Q: What chemical problem does this site pose? The target is a DUF4268 domain-containing protein from Bacteroidota, and the binder is an antibody Fv.

Target sequence: MEFWTRFKDKLALTRKINSLQTPRPQYWYDISLGKSYFTLSNICNTEQNTVGIRVYVGNKIAPVVFPYLENRKEEIEDLIGLPLQWDPNPDNRDKIILLAHSTDFDDKILVDEALNWLVDYTIKFREVFSRIIREMRITNIE

Starting antibody, heavy then light chain: VH: EVKLEESGGGLVQPGGSMKLSCAASGFDFPYQDMDWVRQSPEKGLEWVAEIKNSHQNYATNYAESVKGRFTISRDDSRSVVYLQMNNLKPEDTGIYYCTGGGFEYWGQGTTLTVSS VL: DIVLTQSPASLAVSLGQRATISCRASESVVLFVFSLLNWFQQKAGQPPKFLIYAAVRLASGVPARFSGSGSGTDFSLIIHPVEEDDTAVYFCQQMVGDDMTFGGGTKLEIK

Predicted structure:
């Protein structure tokens, strides 16, 4: 709860995302990509000392949308500036694209770094994936 | 093996209420969006409601014909989906199927009859 | 609501021959670049069985004699060669509209 409140406050100060949900006591925090088929999720795992950001692709569209995104993998990773984990849980019907970052939740300096990292990449993921979602809408049937 | 088993159907008078349940096993239920679809001779197959999983905050959607009367809900710890149906009408009569996995998996259905 | 019209309402096909079932949408069922159209098989006394998704893609475990074609508004389910076990009603479904509507069904009988 405190981590997500700090994350929301830092993200709000950037003025890059206009609609932020109220934090809840859970290991993720969702930020809208403007479409019901996609969710940008922030992950905090205090037991494994990791934070992360993922694009979630819902059950009904994942079988068609996820291969489309995979075909653009190199482009997406170039725009993000880092390699990403594609479908790390292959048995799941919903699909994710994940970027993880190690931290230490007992170290205040490393937690502050993790928060800043998460804010920076949340903004970048939203910018990149919002563009790709817009491009999907204007492409004709192949 | 994925199994979906509906229960709670029966005979009810117009204006009455009924609650359907769907017990799921054989897949990772907390990662599934779940739907109800009904079937009648007059209207064929008709989508009724959707409930998304926790990653989308259990968001719900309803067919216009049931909005305000039906409520879909879920209990992830018990792997159960519910459909609370109020102010029932004769046109709600049919077989109600629980479905998941983007309509890949279906239960056997439970019959609701709304008649006086 | 997007209306799906199936044709024919019923057909009888000789064993080993080709069956073609049509589904026509009242408006495009394309989301992004995908035709979000499913096909289901329903045998008497059973729930629908998932056959085809995204208009052309076979669901897991479905025999290769089933195939889908079409895009936009005009779609076909093709069964070749037909087998006796294929006697059923076949439904199309779109997932583009908020209403996720189904077609009226096509009854297939094997002679």
């Amino acid at each position: 709860m405190e981590f997500w409140t700090r994350f929301k406050d830092k993200l709000a100060l950037t003025r890059k995302i206009n609609s932020l949900q109220t934090p809840r006591p859970q290991y993720w925090y969702d930020i809208s990509l403007g479409k019901s088929y996609f969710t940008l999720s922030n992950i905090c795992n205090t037991e494994q000392n990791t934070v992360g950001i993922r694009v979630y692709v819902g059950n009904k569209i994942a079988p068609v949308v996820f291969p489309y995104l995979e075909n653009r993998k190199e482009e997406i990773e170039d725009l993000i500036g880092l390699p990403l984990q594609w479908d790390p849980n292959p048995d799941n019907r919903d699909k994710i694209i994940l970027l993880a970052h190690s931290t230490d939740f007992d170290d205040k300096i490393l937690v502050d770094e993790a928060l800043n990292w998460l804010v920076d990449y949340t903004i970048k993921f939203r910018e990149v994936f919002s563009r790709i979602i817009r491009e999907m809408r204007i492409t004709n049937i192949e | 093996e994925v199994k979906l088993e509906e229960s709670g159907g029966g005979l009810v008078q117009p204006g009455g209420s009924m609650k359907l349940s769907c017990a799921a096993s054989g897949f990772d239920f907390p990662y599934q969006d779940m739907d109800w679809v009904r079937q009648s001779p007059e209207k064929g197959l008709e989508w009724v409601a959707e409930i998304k999983n926790s990653h989308q905050n259990y968001a719900t959607n309803y067919a216009e014909s049931v909005k305000g009367r039906f409520t879909i809900s879920r209990d992830d710890s018990r792997s159960v989906v519910y459909l609370q149906m109020n102010n029932l009408k004769p046109e709600d009569t049919g077989i109600y199927y629980c479905t998941g996995g983007g309509f890949e998996y279906w239960g056997q259905g439970t019959t609701l009859t709304v008649s006086s | 609501d997007i209306v799906l019209t199936q044709s024919p309402a019923s057909l009888a096909v000789s064993l080993g021959q080709r069956a073609t079932i049509s589904c026509r949408a009242s408006e495009s069922v394309v989301l992004f670049v995908f035709s979000l159209l499913n096909w289901f098989q329903q045998k008497a006394g059973q729930p629908p069985k998932f056959l085809i998704y995204a208009a052309v893609r076979l669901a897991s475990g479905v025999p290769a004699r089933f195939s889908g074609s079409g895009s936009g508004t005009d779609f076909s389910l093709i069964i070749h060669p037909v087998e006796e076990d294929d006697t059923a009603v076949y439904f199309c479904q779109q997932m583009v509209g908020d209403d996720m509507t189904f077609g009226g069904g096509t009854k297939l009988e094997i002679k």

A: It asks for two chemistries side by side. One part is greasy, with F38, V64, V65, Y68, I133 and M136. The other is polar and mostly positive, with R54, N59, K60 and R93, though D91 and D94 add negative charge. A binder has to bury the first and pair with the second. Here H: and L: mark the antibody's chains, each numbered sequentially, and unprefixed residues are the target's. Everything below is computed, not measured: structures are modelled, and each mutation's effect is inferred from how favorably a structure prediction model rates the interface.

Q: Take H:Y31S, in CDR-H1. What does it do?

A: The variant is expected to be a stronger binder, and it becomes the running best. Y31 makes a backbone H-bond to N59 and packs against D94. S31 keeps that bond and rests on N92 instead, while H:N53 gains an H-bond to D94. Perhaps the bulky ring isn't needed here, and a smaller residue leaves its neighbors more room.

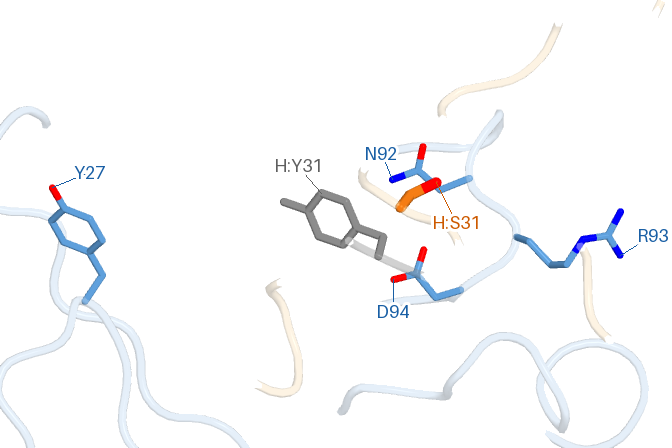
H:Y31S beside target residues N92, R93 and D94, with the old side chain in gray, the new one in orange and the target's residues in blue. Dashes in these pictures mark polar contacts in a single prediction; the text follows the consensus of the predictions, so the two can differ.

Q: Now four mutations together: H:N57F in CDR-H2, H:G101D in CDR-H3, and L:F32D and L:V33R in CDR-L1.

A: Computed binding falls sharply, so the running best stays. Before the change, L:F32 lies against F38, V65, I133, M136 and R137, and L:V33 against M136, R137, T139 and I141. H:N57 and H:G101 touch the target only lightly. Afterwards the model can't place the antibody with confidence, so no new contacts can be read. Putting charges into the greasy patch is a plausible cause, but the bundle can't show which mutation matters.

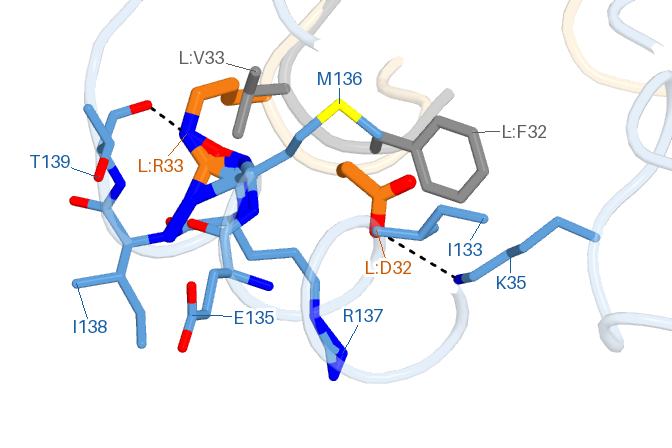
L:F32D and L:V33R near target residues I133, M136, R137 and T139.

Q: What about H:D33L, in CDR-H1?

A: This variant is expected to be a much weaker binder and is dropped. D33 has a backbone H-bond to N59 and packs against it, with K60 nearby. With leucine, the predicted placement is no longer reliable. Trading an acid for a greasy side chain probably suits this polar, positive corner badly, though the old contacts alone don't explain so large a drop.

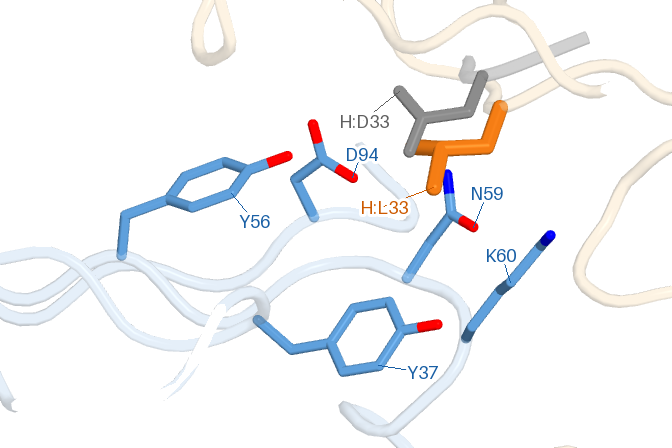
H:D33L near target residues N59, K60 and D94.

Q: And H:Q56E, in CDR-H2?

A: Computed binding hardly moves, and the running best is kept. Q56 packs on Y56, and its side chain H-bonds to the backbone of S36. E56 keeps the packing but loses the H-bond, H:H55 lets go of R54, and H:K52 now sits near K60, like charge by like charge. The contacts don't explain why these losses cost so little.

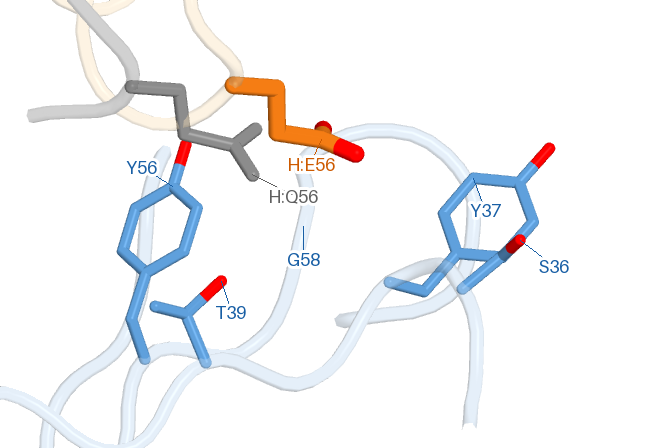
H:Q56E near target residues S36, Y37 and Y56.

Q: Next, H:E50Q in CDR-H2, H:Y105R in CDR-H3, L:F32Y in CDR-L1 and L:M100F in CDR-L3, all at once.

A: The combination is expected to be a weaker binder, so none of it is carried forward. E50 has a salt bridge with K60 and an H-bond to Y37; Q50 has no lasting contact. L:Y32 gains an H-bond to the backbone of S36 but no longer touches V65 or I133. L:F100 loses M100's packing on K60, and position 105 has no steady contact either way. H:D35's salt bridge with K60 goes too. Less negative charge around K60 may be part of the cost, but the mutations can't be separated.

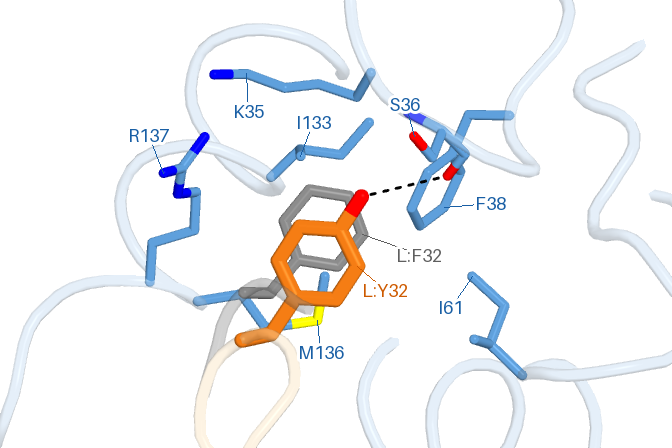
L:F32Y near target residues S36, F38, I133 and M136.

Q: Another set: H:S31N and H:D33G in CDR-H1, H:N53E in CDR-H2 and L:F34K in CDR-L1.

A: Computed binding drops steeply, and the running best stands. L:F34 starts out packed among V64, V65, Y68 and M136, while H:N53 H-bonds to Y56 and D94. H:S31 and H:D33 each make a backbone H-bond to N59. The model finds no trustworthy placement for the new version. A lysine among greasy residues and a glutamate near D94 both look unfavorable, yet neither can be blamed on its own.

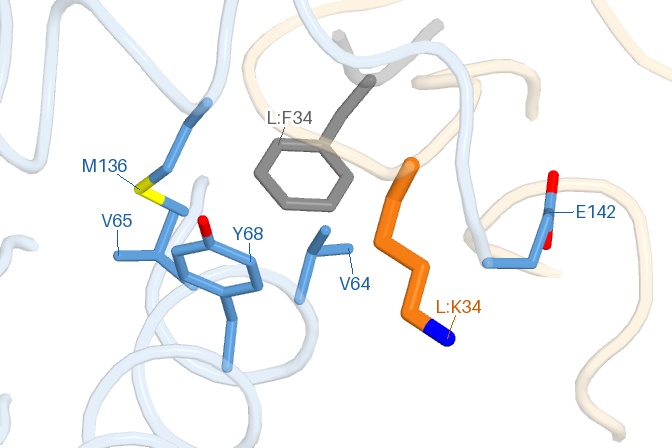
L:F34K near target residues V64, V65, Y68 and M136.

Q: Consider L:F32L by itself.

A: It is expected to be a weaker binder, and F32 stays. The phenylalanine reaches F38, V65, I133, M136 and R137; the leucine keeps only F38 and M136. Being greasy is apparently not enough: the smaller, non-aromatic side chain likely covers less of the patch.

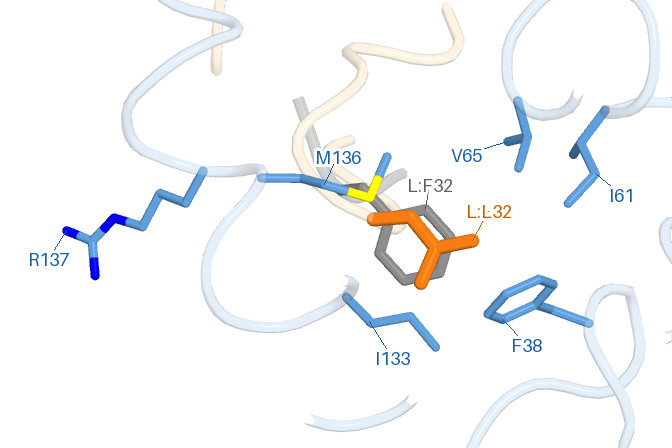
L:F32L near target residues F38, V65, I133 and M136.

Q: L:V96Q, in CDR-L3?

A: Computed binding goes down, so valine remains. V96 makes a backbone H-bond to K35, which is missing with Q96, now only grazing Y37. Nearby, L:V33 moves from R137 to N140 and L:F34 loses M136. The larger, polar side chain may fit less well here.

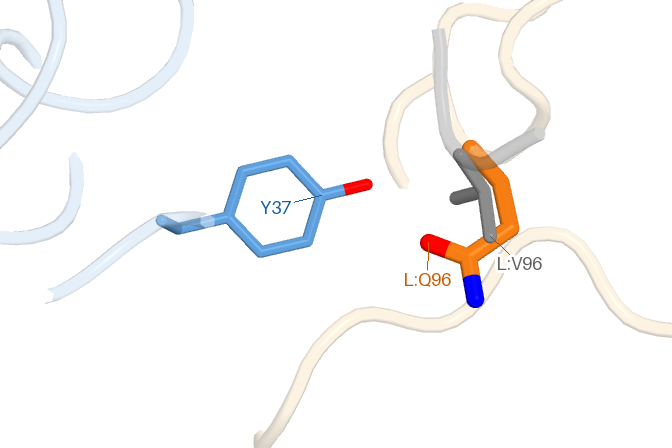
L:V96Q near target residue Y37.

Q: Four more together: H:Q32S in CDR-H1, H:N53P and H:H55G in CDR-H2, and L:V33I in CDR-L1.

A: The variant is expected to be a stronger binder, and all four mutations enter the running best. S32 sits as lightly by N59 and R93 as Q32 did. P53 gives up H-bonds to Y56 and D94, and G55 swaps the histidine's contacts with R54 and Y56 for a backbone H-bond to R54. L:I33 packs on Y68, M136 and T139. Elsewhere, H:D33 gains a salt bridge with K60, and H:S31's side chain an H-bond to the backbone of R93. That salt bridge may help, but the gain belongs to the set, not to any one member.

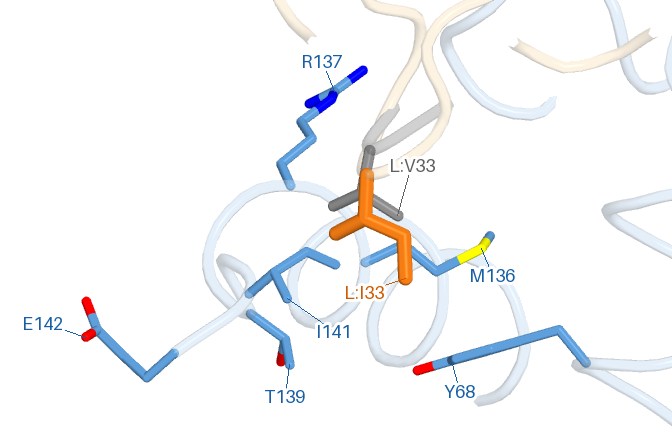
L:V33I near target residues Y68, M136 and T139.

Q: Does H:G55W change anything from there?

A: Computed binding is about level, and glycine is kept. W55 packs on Y56 but loses the backbone H-bond to R54, and H:Q56 gives up its own packing on Y56. The new aromatic contact seems merely to replace what was there.

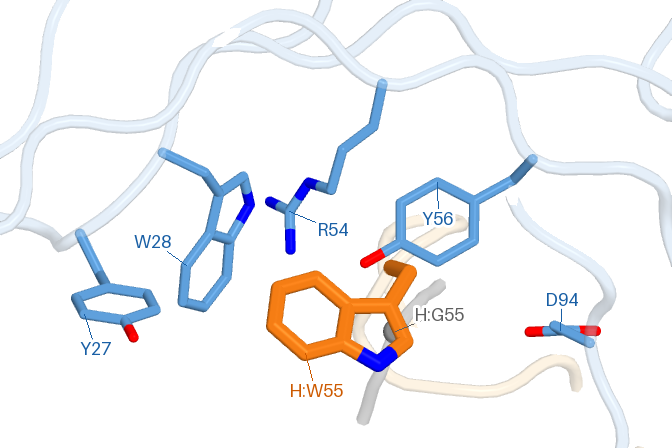
H:G55W near target residues R54, Y56 and D94.

Q: H:D28K, in CDR-H1?

A: No real change is predicted, so D28 stays. The aspartate lies loosely by D91, N92 and R93, and the lysine packs on D91. Opposite charges ought to suit each other, but R93 is close by and may offset the benefit.

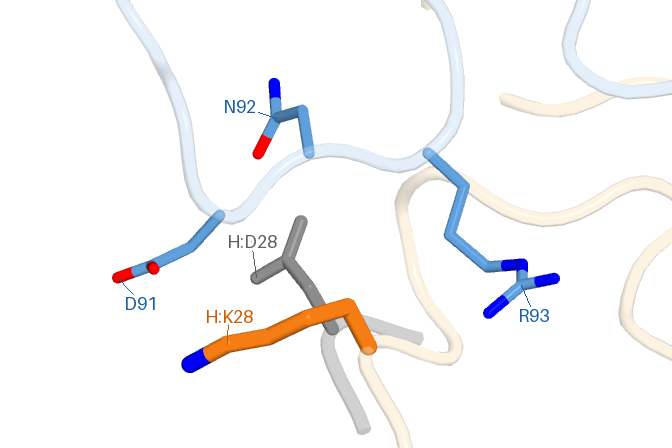
H:D28K near target residues D91, N92 and R93.

Q: Then H:P53R in CDR-H2, H:Y105R in CDR-H3, and L:L31F and L:A54G in CDR-L1 and CDR-L2.

A: This combination is expected to be a far weaker binder and is discarded. On paper it gains: R53 bonds with Y56 and forms a salt bridge with D94, and L:F31 touches K35 and I61 as well as Y37. L:G54 stays as marginal by V64 as A54. But Y105's H-bond to R93 gives way to an arginine facing an arginine, and the bonds from H:S31 to R93 and H:G55 to R54 vanish. Like-charge repulsion at R93 is a reasonable suspect, not an isolated cause.

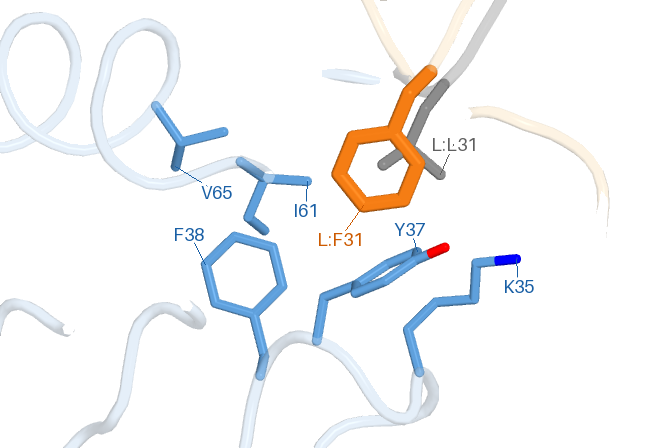
L:L31F near target residues K35, Y37 and F38.

Q: Back to position 28 with H:D28N.

A: Computed binding goes up, and N28 joins the running best. Where D28 only hovers near D91, N92 and R93, the N28 side chain H-bonds to the backbone of D91, and H:S32 gains an H-bond to N59. Since lysine also removes the negative charge without improving matters, the asparagine's H-bond is the likelier reason.

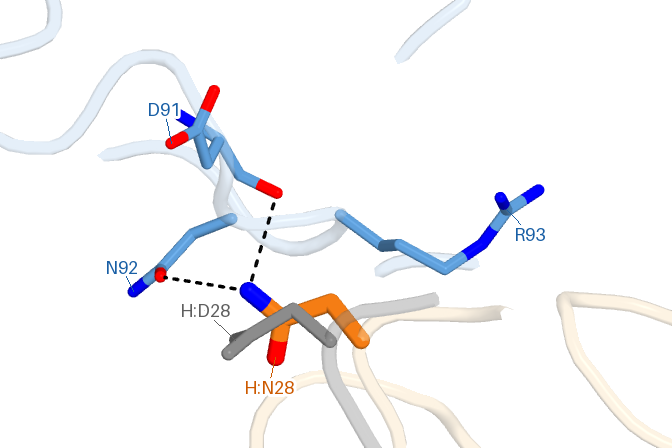
H:D28N near target residues D91, N92 and R93.

Q: And H:E104Y, in CDR-H3?

A: It is expected to be a weaker binder, so E104 stays. The glutamate's salt bridge with R93 becomes mere packing by the tyrosine. H:N28 and H:S32 lose their new H-bonds, and H:S31 trades a backbone bond with D94 for one to N59. Losing the charge pair with R93 probably matters most.

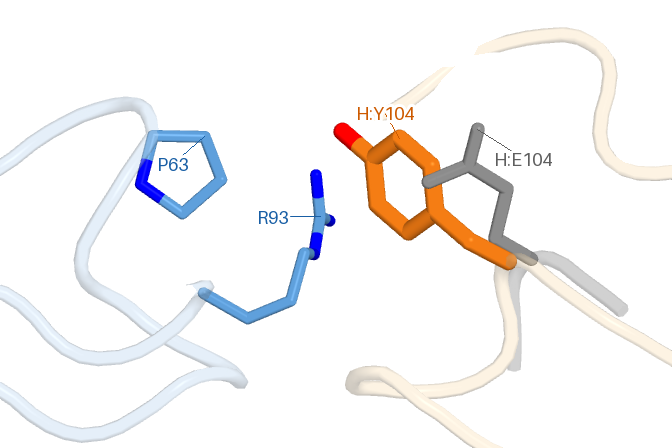
H:E104Y near target residues P63 and R93.

Q: Which design does that leave on top?

A: The one with H:D28N, H:Y31S, H:Q32S, H:N53P, H:H55G and L:V33I. It is expected to be a far stronger binder than the start, though the model is only moderately confident in its interface.

Final design, heavy then light chain: VH: EVKLEESGGGLVQPGGSMKLSCAASGFNFPSSDMDWVRQSPEKGLEWVAEIKPSGQNYATNYAESVKGRFTISRDDSRSVVYLQMNNLKPEDTGIYYCTGGGFEYWGQGTTLTVSS VL: DIVLTQSPASLAVSLGQRATISCRASESVVLFIFSLLNWFQQKAGQPPKFLIYAAVRLASGVPARFSGSGSGTDFSLIIHPVEEDDTAVYFCQQMVGDDMTFGGGTKLEIK

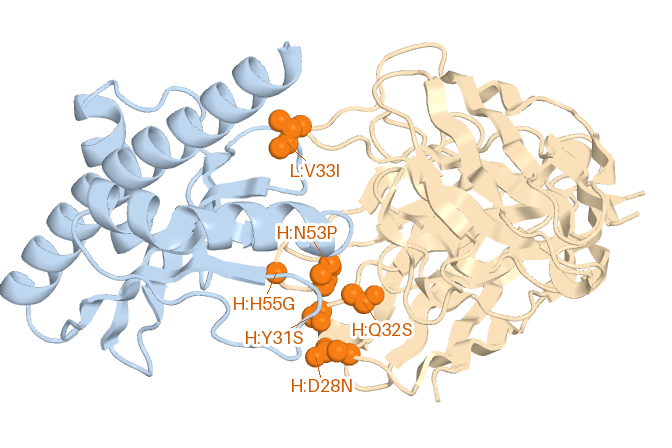
The whole final complex, with the target in pale blue, the antibody in pale orange and the side chains that differ from the start as orange spheres.

Q: So what does this target want from a binder?

A: For the greasy patch, the predictions favor a full aromatic at L:32, where leucine alone is weaker. Phenylalanine at L:34 and an aliphatic residue at L:33 fit the same surface, and charges there appear only in sets that fail badly. L:96 favors valine over glutamine.

Around K60, they favor acids. H:D33 has the clearest support, since leucine there is far worse; H:E50 was changed only in company, and H:D35 never. At R93, a glutamate at H:104 beats tyrosine, and arginine at H:105 is best avoided, though it too was tried only in sets. Along CDR-H1, serine at H:31 improves on tyrosine, and at H:28 a neutral side chain that can H-bond does better than either charge. H:55 and H:56 look more forgiving. The broad lesson is to match grease with grease and R93 and K60 with acids, and not to count on one new contact to make up for several lost.